The target was the addiction module toxin RelE from Bdellovibrionales.

Target sequence: MNHVVWNQKVLKELRSFPEEVKDQLGFLIYRLQLGENVGMPQSRSMSSLGMGCHELRVKDKSGIFRVFYYLKIKDKVLIFHAFQKKTEKTSAKDLEQGKKNLKEMLNEKV

Starting antibody Fv, with VH and VL each numbered sequentially: VH: EVQLVESGGGLVQPGGSLRLSCAASGFTFSSFPMHWVRQSPGKGLEWVARIIVILEGVRYADSVKGRFTISADTSKNTAYLQMNSLRAEDTAIYYCSRASKNAYRTLEYWGQGTLVTVSS VL: DIQMTQSPILLSASVGDRVTITCRASQDISNKLAWYQQRTNGSPRLLIYSASTLQSGVPSRFSGSRSGTDFTLTISSLQPEDEADYYCQQAYSPRATFGAGTKVEIK

A model of the two together, with the target as the first chain:
């Protein structure tokens, strides 16, 4: 069973998402906590963020939502960025914010 | 040791309201989904609602959607079921349950239950 | 919703007997099935998850199996304390559903 570690700003953002989105994301994160591998279409690897980085993928009536998570620490899942997509491509701003958040979490000795 | 203790059941007239509580201890409350399941005489077990506590992700059975609200207060380690517009068919023993650490949507720990009777 | 059809409704057996309870899902549910025991005046107790995995603390005389959409709970040698109601539950969909139950009585 994995310990889920949250970036606190990201947890606040996640809680602001629509009800159906929170339900779907919460379930997927719980599957990660149980040690399950979550694959396409609900999760994919994110090589642009670096080794061990992945994204959860959720869509509902209100839009498309993404959550970045990191798996390279034994028995841990680091949730380090969350956003609603505004374009078909993930924006450079979200990628850079994700990289910054992950660096901060790793430097805090998770 | 994991413990779940339901309270708030009682006798209520049709159309009335009750709030059930599920006090939890012995585990990290925010880390596990919490469920309500009811059991009526002769009907067996019926799942009612689930909350994924940390994100407040909720889901309901069709039979209670719009009338019941599941919630949680992490500062009190307590899950709640607010039951409005109660009907005779809502009469049951209501259990809270914690999700399994081994398999999702599987119910590992159960409280003792609290009886709700909806009658004129 | 996924219907769970459980049989028999009532089973009467002697201590030491091999007891088999079946549960059929109305569609494929993979191995996402749990079995529960409920003694008189008690709360449900998880016995088996993922169709065949024994919950910690449950005696090894209990076992579960799957063949397609048919699931079986077996008690290899019935004990007096096994007198109870038994329920299956699918864990495949977000809306869990239970079988109607099987009452196991000791002769």
């Amino acid at each position: 069973m994995n310990h889920v570690v949250w970036n606190q700003k990201v947890l606040k953002e996640l809680r602001s998402f629509p009800e159906e989105v929170k339900d779907q994301l919460g379930f997927l994160i719980y599957r990660l906590q149980l040690g399950e591998n979550v694959g396409m279409p609900q999760s994919r690897s994110m090589s642009s963020l670096g080794m061990g980085c992945h994204e959860l993928r959720v869509k509902d009536k209100s839009g498309i939502f993404r959550v970045f998570y990191y798996l390279k620490i034994k028995d841990k899942v680091l949730i380090f960025h969350a956003f609603q997509k505004k374009t078909e491509k993930t924006s450079a701003k979200d990628l850079e914010q994700g990289k910054k958040n992950l660096k901060e979490m790793l430097n805090e000795k998770v | 040791e994991v413990q779940l203790v339901e309270s708030g059941g009682g006798l209520v007239q049709p159309g009335g309201s009750l709030r059930l509580s599920c006090a939890a201890s012995g585990f990290t409350f925010s880390s596990f989904p919490m469920h309500w399941v009811r059991q009526s005489p002769g009907k067996g077990l019926e799942w009612v609602a689930r909350i994924i506590v940390i994100l407040e992700g909720v889901r309901y059975a069709d039979s209670v959607k719009g009338r019941f609200t599941i919630s949680a207060d992490t500062s009190k380690n307590t899950a709640y079921l607010q039951m409005n517009s109660l009907r005779a068919e809502d009469t049951a023993i209501y259990y809270c349950s914690r999700a399994s650490k081994n398999a999702y949507r599987t119910l590992e720990y159960w409280g003792q239950g609290t009886l709700v009777t909806v009658s004129s | 919703d996924i219907q769970m059809t459980q049989s028999p409704i009532l089973l009467s057996a002697s201590v030491g007997d091999r007891v088999t309870i079946t549960c059929r899902a109305s569609q494929d549910i993979s191995n996402k099935l749990a079995w529960y025991q409920q003694r008189t005046n008690g709360s449900p107790r998880l016995l088996i998850y993922s169709a065949s995995t024994l919950q910690s603390g449950v005696p090894s005389r209990f076992s579960g199996s799957r063949s397609g959409t048919d699931f079986t709970l077996t008690i290899s040698s019935l004990q007096p304390e096994d007198e109870a109601d038994y329920y299956c539950q699918q864990a495949y969909s977000p809306r869990a559903t239970f079988g109607a139950g099987t009452k196991v009585e000791i002769k």

All structures and changes in binding described here were predicted by computation, and none was measured.

## Variant 1: VH R105L

Against the starting design, VH R105L was predicted to leave the antibody a poorer binder. This CDR-H3 arginine rested against target F27, and leucine did the same. A hydrophobic side chain would normally suit an aromatic neighbour, so the contacts did not explain the decline. The starting sequence remained the working design.

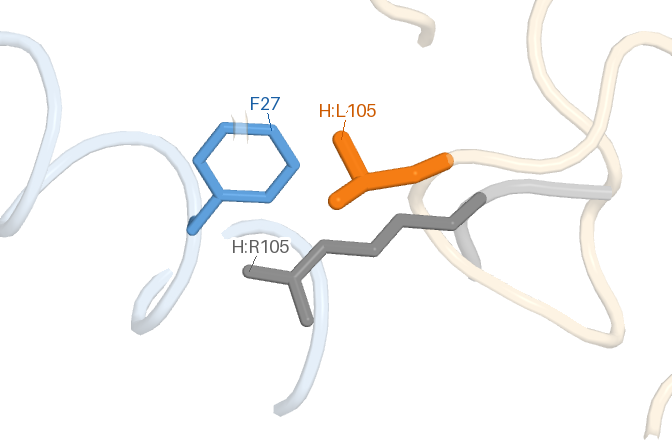
VH R105L beside target F27, with the old side chain in gray, the new one in orange and the target in blue. Only one of the repeated predictions is pictured each time, with dashes for its possible hydrogen bonds; the text goes by what most predictions agree on, which may be fewer bonds.

## Variant 2: VH G57F

The VH G57F mutant was expected to bind much less avidly than the working design. In CDR-H2, the glycine only grazed target K22 and D23, whereas phenylalanine lay against target L14, R15 and K22. VH E56 also gained a salt bridge to target R15.

However, VH I54 lost its contact with target L11 and its backbone hydrogen bond to target R15, and VH L55 came away from target L14. The ring apparently made room for itself by displacing more useful neighbours. Glycine was kept.

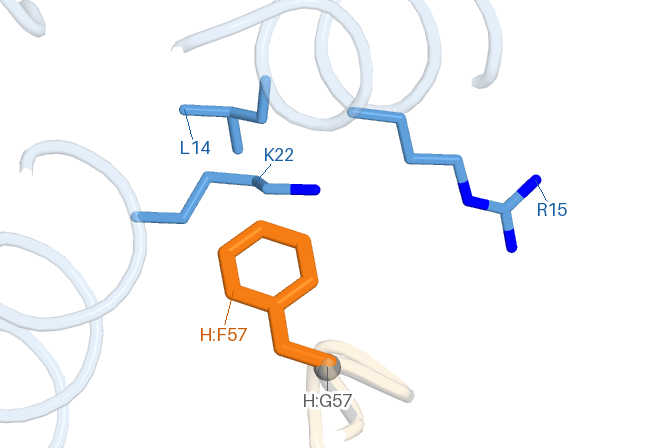
VH G57F with target L14, R15 and K22, the old binder laid onto the new pose.

## Variant 3: VH G57H

VH G57H was likely a major setback. With histidine in place of the glycine next to target K22 and D23, the complex could not be modelled reliably, leaving no new contacts to interpret. A more polar ring was no remedy, which suggested a problem beyond the hydrophobicity of phenylalanine. The replacement was dropped.

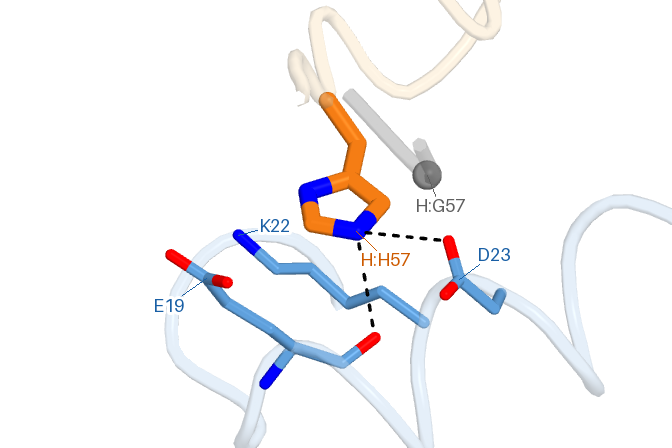
VH G57H with target E19, K22 and D23.

## Variant 4: VH L55Y

Predicted engagement of the target waned sharply with VH L55Y. The CDR-H2 leucine had nestled among target W6, L14, L25 and G26, a nonpolar patch formed largely by helical residues. The tyrosine variant had no dependable binding geometry. Its larger, rigid ring and hydroxyl may have been hard to accommodate there, and leucine stayed.

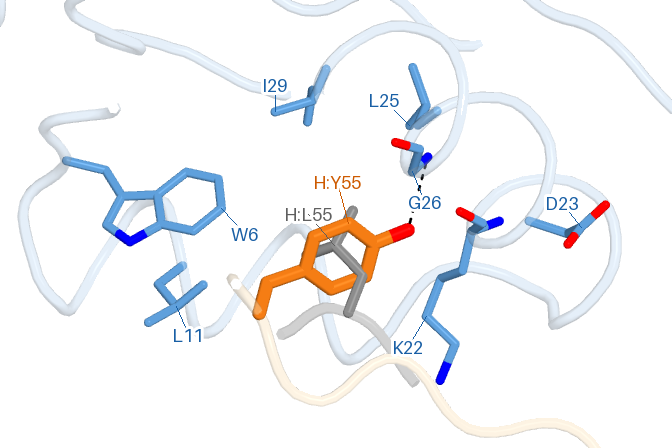
VH L55Y amid target W6, L11, K22, D23, L25, G26 and I29.

## Variant 5: VH G57D

Given VH G57D, the expectation was greatly diminished binding. Aspartate could in principle have paired with target K22, which the glycine had brushed, but no trustworthy arrangement emerged. Repulsion from target E19 and D23 was possible, although the earlier replacements here pointed to a more general need for space or for glycine's backbone freedom. The working design was unchanged.

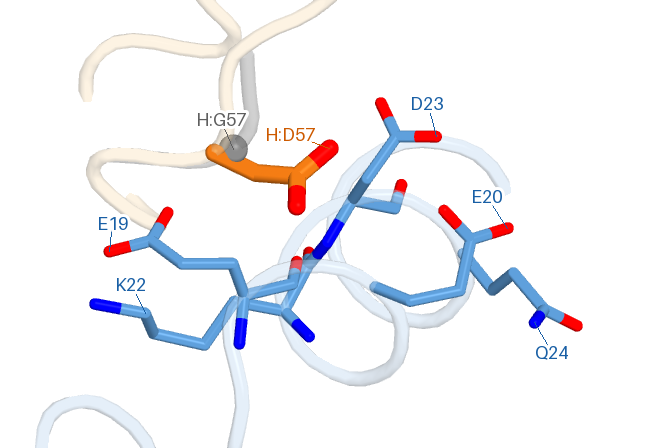
VH G57D laid onto the earlier design's pose, with target E19, E20, K22, D23 and Q24.

## Variant 6: VH A103S

With VH A103S, affinity for the target was predicted to increase. The CDR-H3 alanine had only skimmed target L34, and serine made no consistent target contact, so the site itself offered no explanation.

Elsewhere, VH E56 gained packing and a salt bridge with target R15, and VH I52 met target D23. In CDR-H1, VH S31, F32 and P33 lost their respective contacts with target Q33, M1 and Y30. The benefit may have been indirect, through a seating that favored CDR-H2. VH A103S entered the working design.

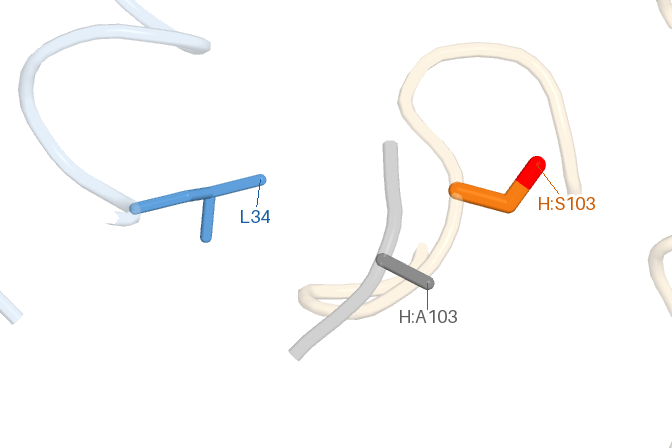
VH A103S with target L34.

## Variant 7: VH G57V

Compared with the updated working design, VH G57V was predicted to make a far poorer binder. Valine pressed against target E19, K22 and D23, where glycine had made only glancing contact with E19 and K22. Some CDR-H1 contacts returned, but the backbone hydrogen bonds from VH E56 to target K22 and from VH V58 to target E19 disappeared.

Aromatic, polar, acidic and branched side chains had now all fared badly. The simplest inference was that glycine let this loop lie close to the target helix, and it was retained.

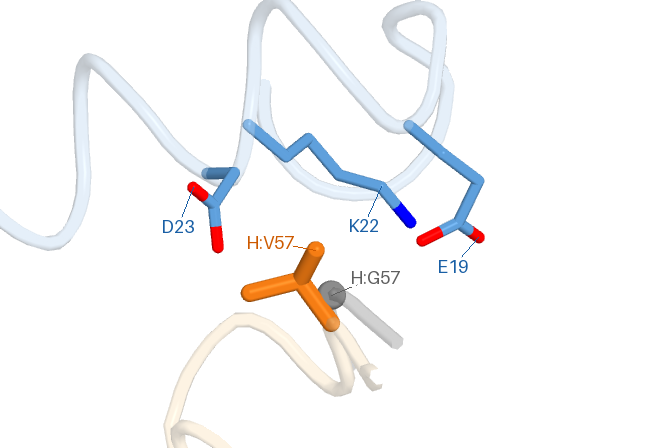
VH G57V with target E19, K22 and D23.

## Variant 8: VH V58T

The VH V58T mutant was expected to bind about as avidly as the working design. Threonine, similar in shape to valine but more polar, lost the packing against target E19 while preserving the backbone hydrogen bond to it. The main chain therefore seemed to matter more than the side chain at this CDR-H2 position. Valine stayed.

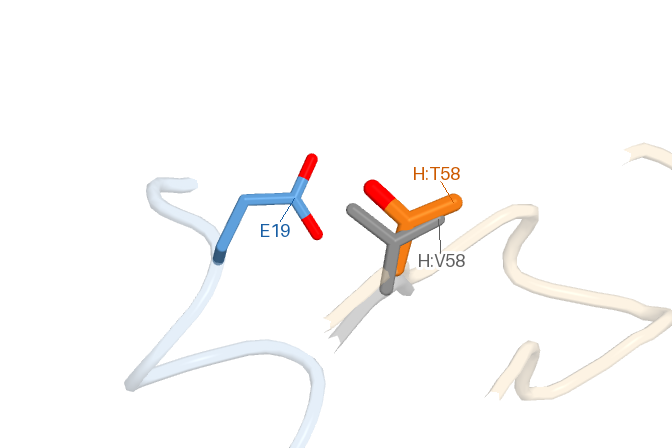
VH V58T with target E19.

## Variant 9: VH L55E

VH L55E was likely a severe setback. Leucine had been touching target W6, L14 and L25, while the glutamate variant could not be placed with any certainty. Burying a carboxylate among nonpolar groups strips away its water without supplying a partner, which plausibly accounted for the result. It was not carried forward.

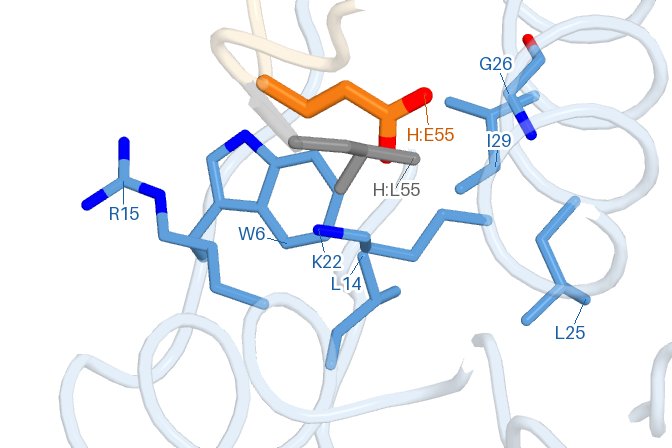
VH L55E amid target W6, L14, R15, K22, L25, G26 and I29.

## Variant 10: VH L55G

Modelled engagement by the VH L55G variant fell steeply. Glycine gave up leucine's packing against target W6, L14 and L25 and barely reached L14 and K22. Neighbouring VH I54 also lost target L11 and its backbone hydrogen bond to target R15.

Gains elsewhere, including VH I52 against target F27, did not compensate. Together with tyrosine and glutamate, this suggested that the patch needed filling with a nonpolar side chain of suitable size. Leucine remained.

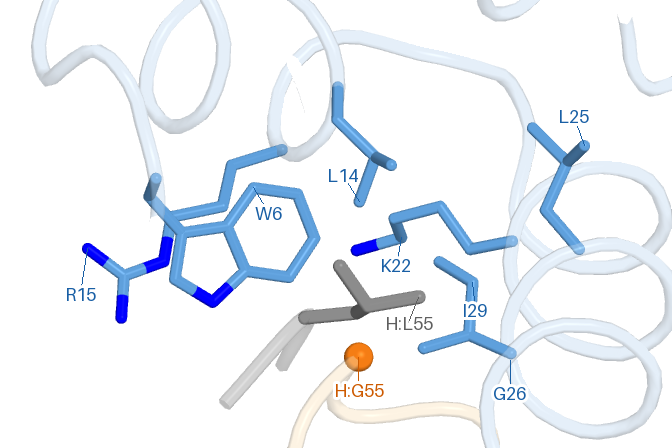
VH L55G amid target W6, L14, R15, K22, L25, G26 and I29.

## Variant 11: VH I54F

Given VH I54F, binding was expected to improve. The CDR-H2 isoleucine had contacted target W6 and L11. Phenylalanine lay against target W6 and I29, preserving the backbone hydrogen bond to target R15, and its broader ring probably covered this hydrophobic surface better.

VH L55 also picked up target K22, VH F32 regained target M1, and VH N102 formed a backbone hydrogen bond to target Y30, although VH I52 lost target D23. VH I54F joined VH A103S in the working design.

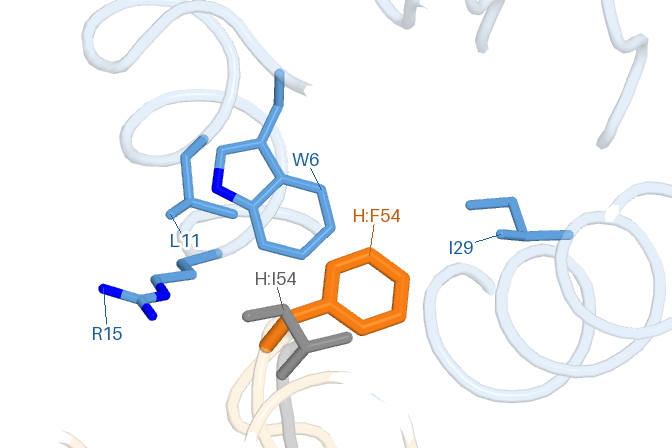
VH I54F with target W6, L11, R15 and I29.

## Variant 12: VH F32I

With VH F32I, affinity was predicted to decrease. The CDR-H1 phenylalanine had leaned on target M1, but isoleucine met target Y30 instead, and the antibody shifted on the target.

New interactions included a salt bridge from VH R50 to target E19 and a hydrogen bond from VH R98 to target Y30. Meanwhile, VH K101 lost target M1, VH N102 lost its hydrogen bond to target Y30, and VH Y104 stopped packing against that tyrosine. The phenylalanine may have helped keep CDR-H3 seated, and it was retained.

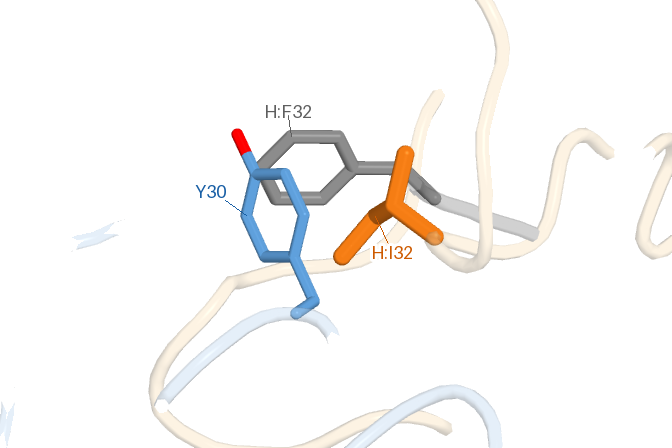
VH F32I with target Y30, the old binder laid onto the new pose.

## Variant 13: VH F32Y, L55V and S103T

Together, VH F32Y, L55V and S103T were predicted to leave a much poorer binder than the working design. VH Y32 traded target M1 for a faint contact with target Y30. The shorter VH V55 touched target G26 in place of L14, K22 and L25. VH T103 lacked the backbone hydrogen bond to target Y30 that serine had by then acquired.

Lost packing at VH 55 fitted that position's earlier sensitivity, but no single replacement could be blamed. None was kept.

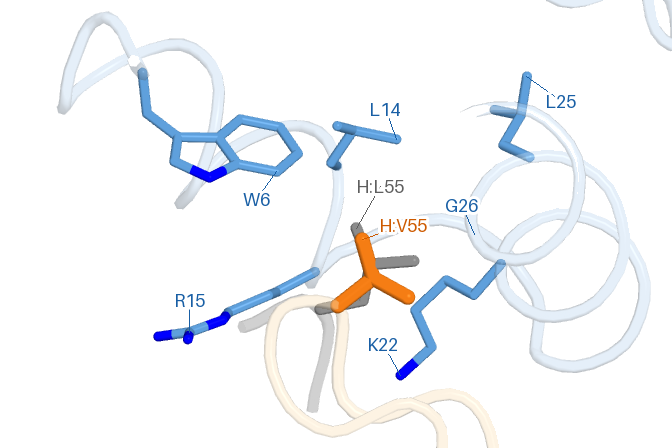
VH L55V amid target W6, L14, R15, K22, L25 and G26.

## Variant 14: VH P33N, VH K101F and VL P94V

The mutant combining VH P33N, VH K101F and VL P94V was expected to bind more avidly than the working design. In CDR-H3, VH K101 had contacted only target M1. Phenylalanine kept that contact, extended to target Q33 and L34, and made a backbone hydrogen bond to target Y30, while VH N102 lost its own.

Neither residue at VH 33 in CDR-H1 engaged the target consistently, though nearby VH S31 regained its backbone hydrogen bond to target Q33. In CDR-L3, VL V94 only brushed target D23, where proline had packed. The ring's fit against methionine and leucine was a plausible source of the gain, but it was never tested alone. All three replacements were carried forward.

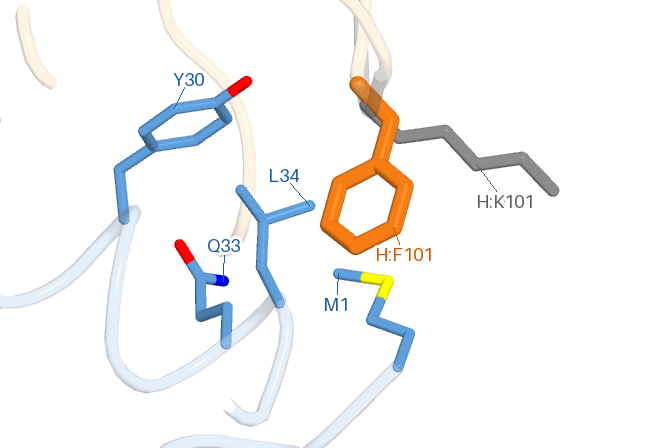
VH K101F with target M1, Y30, Q33 and L34.

## Variant 15: VH S30N

VH S30N was likely a wash. Both serine and asparagine rested against target W6 from CDR-H1, and the amide added no new interaction. Serine stayed in the working design.

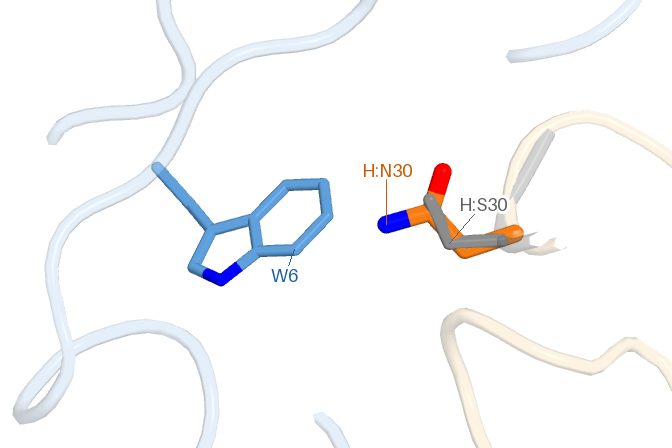
VH S30N with target W6.

## The resulting design and its lessons

Variant 14 was the best overall and was predicted to bind far better than the start, with a confidently modelled interface. It carried VH P33N, I54F, K101F and A103S, plus VL P94V.

Final sequence: VH: EVQLVESGGGLVQPGGSLRLSCAASGFTFSSFNMHWVRQSPGKGLEWVARIIVFLEGVRYADSVKGRFTISADTSKNTAYLQMNSLRAEDTAIYYCSRASFNSYRTLEYWGQGTLVTVSS VL: DIQMTQSPILLSASVGDRVTITCRASQDISNKLAWYQQRTNGSPRLLIYSASTLQSGVPSRFSGSRSGTDFTLTISSLQPEDEADYYCQQAYSVRATFGAGTKVEIK

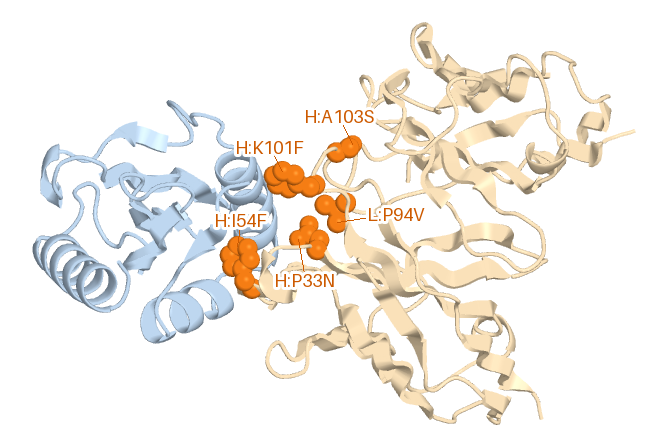
The whole final complex, with the target pale blue, the binder pale orange and side chains that differ from the start as orange spheres.

The predictions favored a hydrophobic CDR-H2 tip, with phenylalanine at VH 54 against target W6, L11 and I29, and leucine at VH 55 against target L14, K22 and L25. Charged partners lay alongside: VH E56 paired with target R15, VH R50 with target D23, and VH R59 with target E20 and D23, although these were never varied. Aromatic VH F32, F101 and Y104 covered target M1, F27, Y30, Q33 and L34, with VH F101 supported only as part of a combination.

They also favored serine over alanine at VH 103 and arginine over leucine at VH 105, while tolerating conservative replacements at VH 30 and 58. They argued against isoleucine at VH 32 and, most strongly, against a bulky, charged or absent side chain at VH 55 and every tested alternative to glycine at VH 57.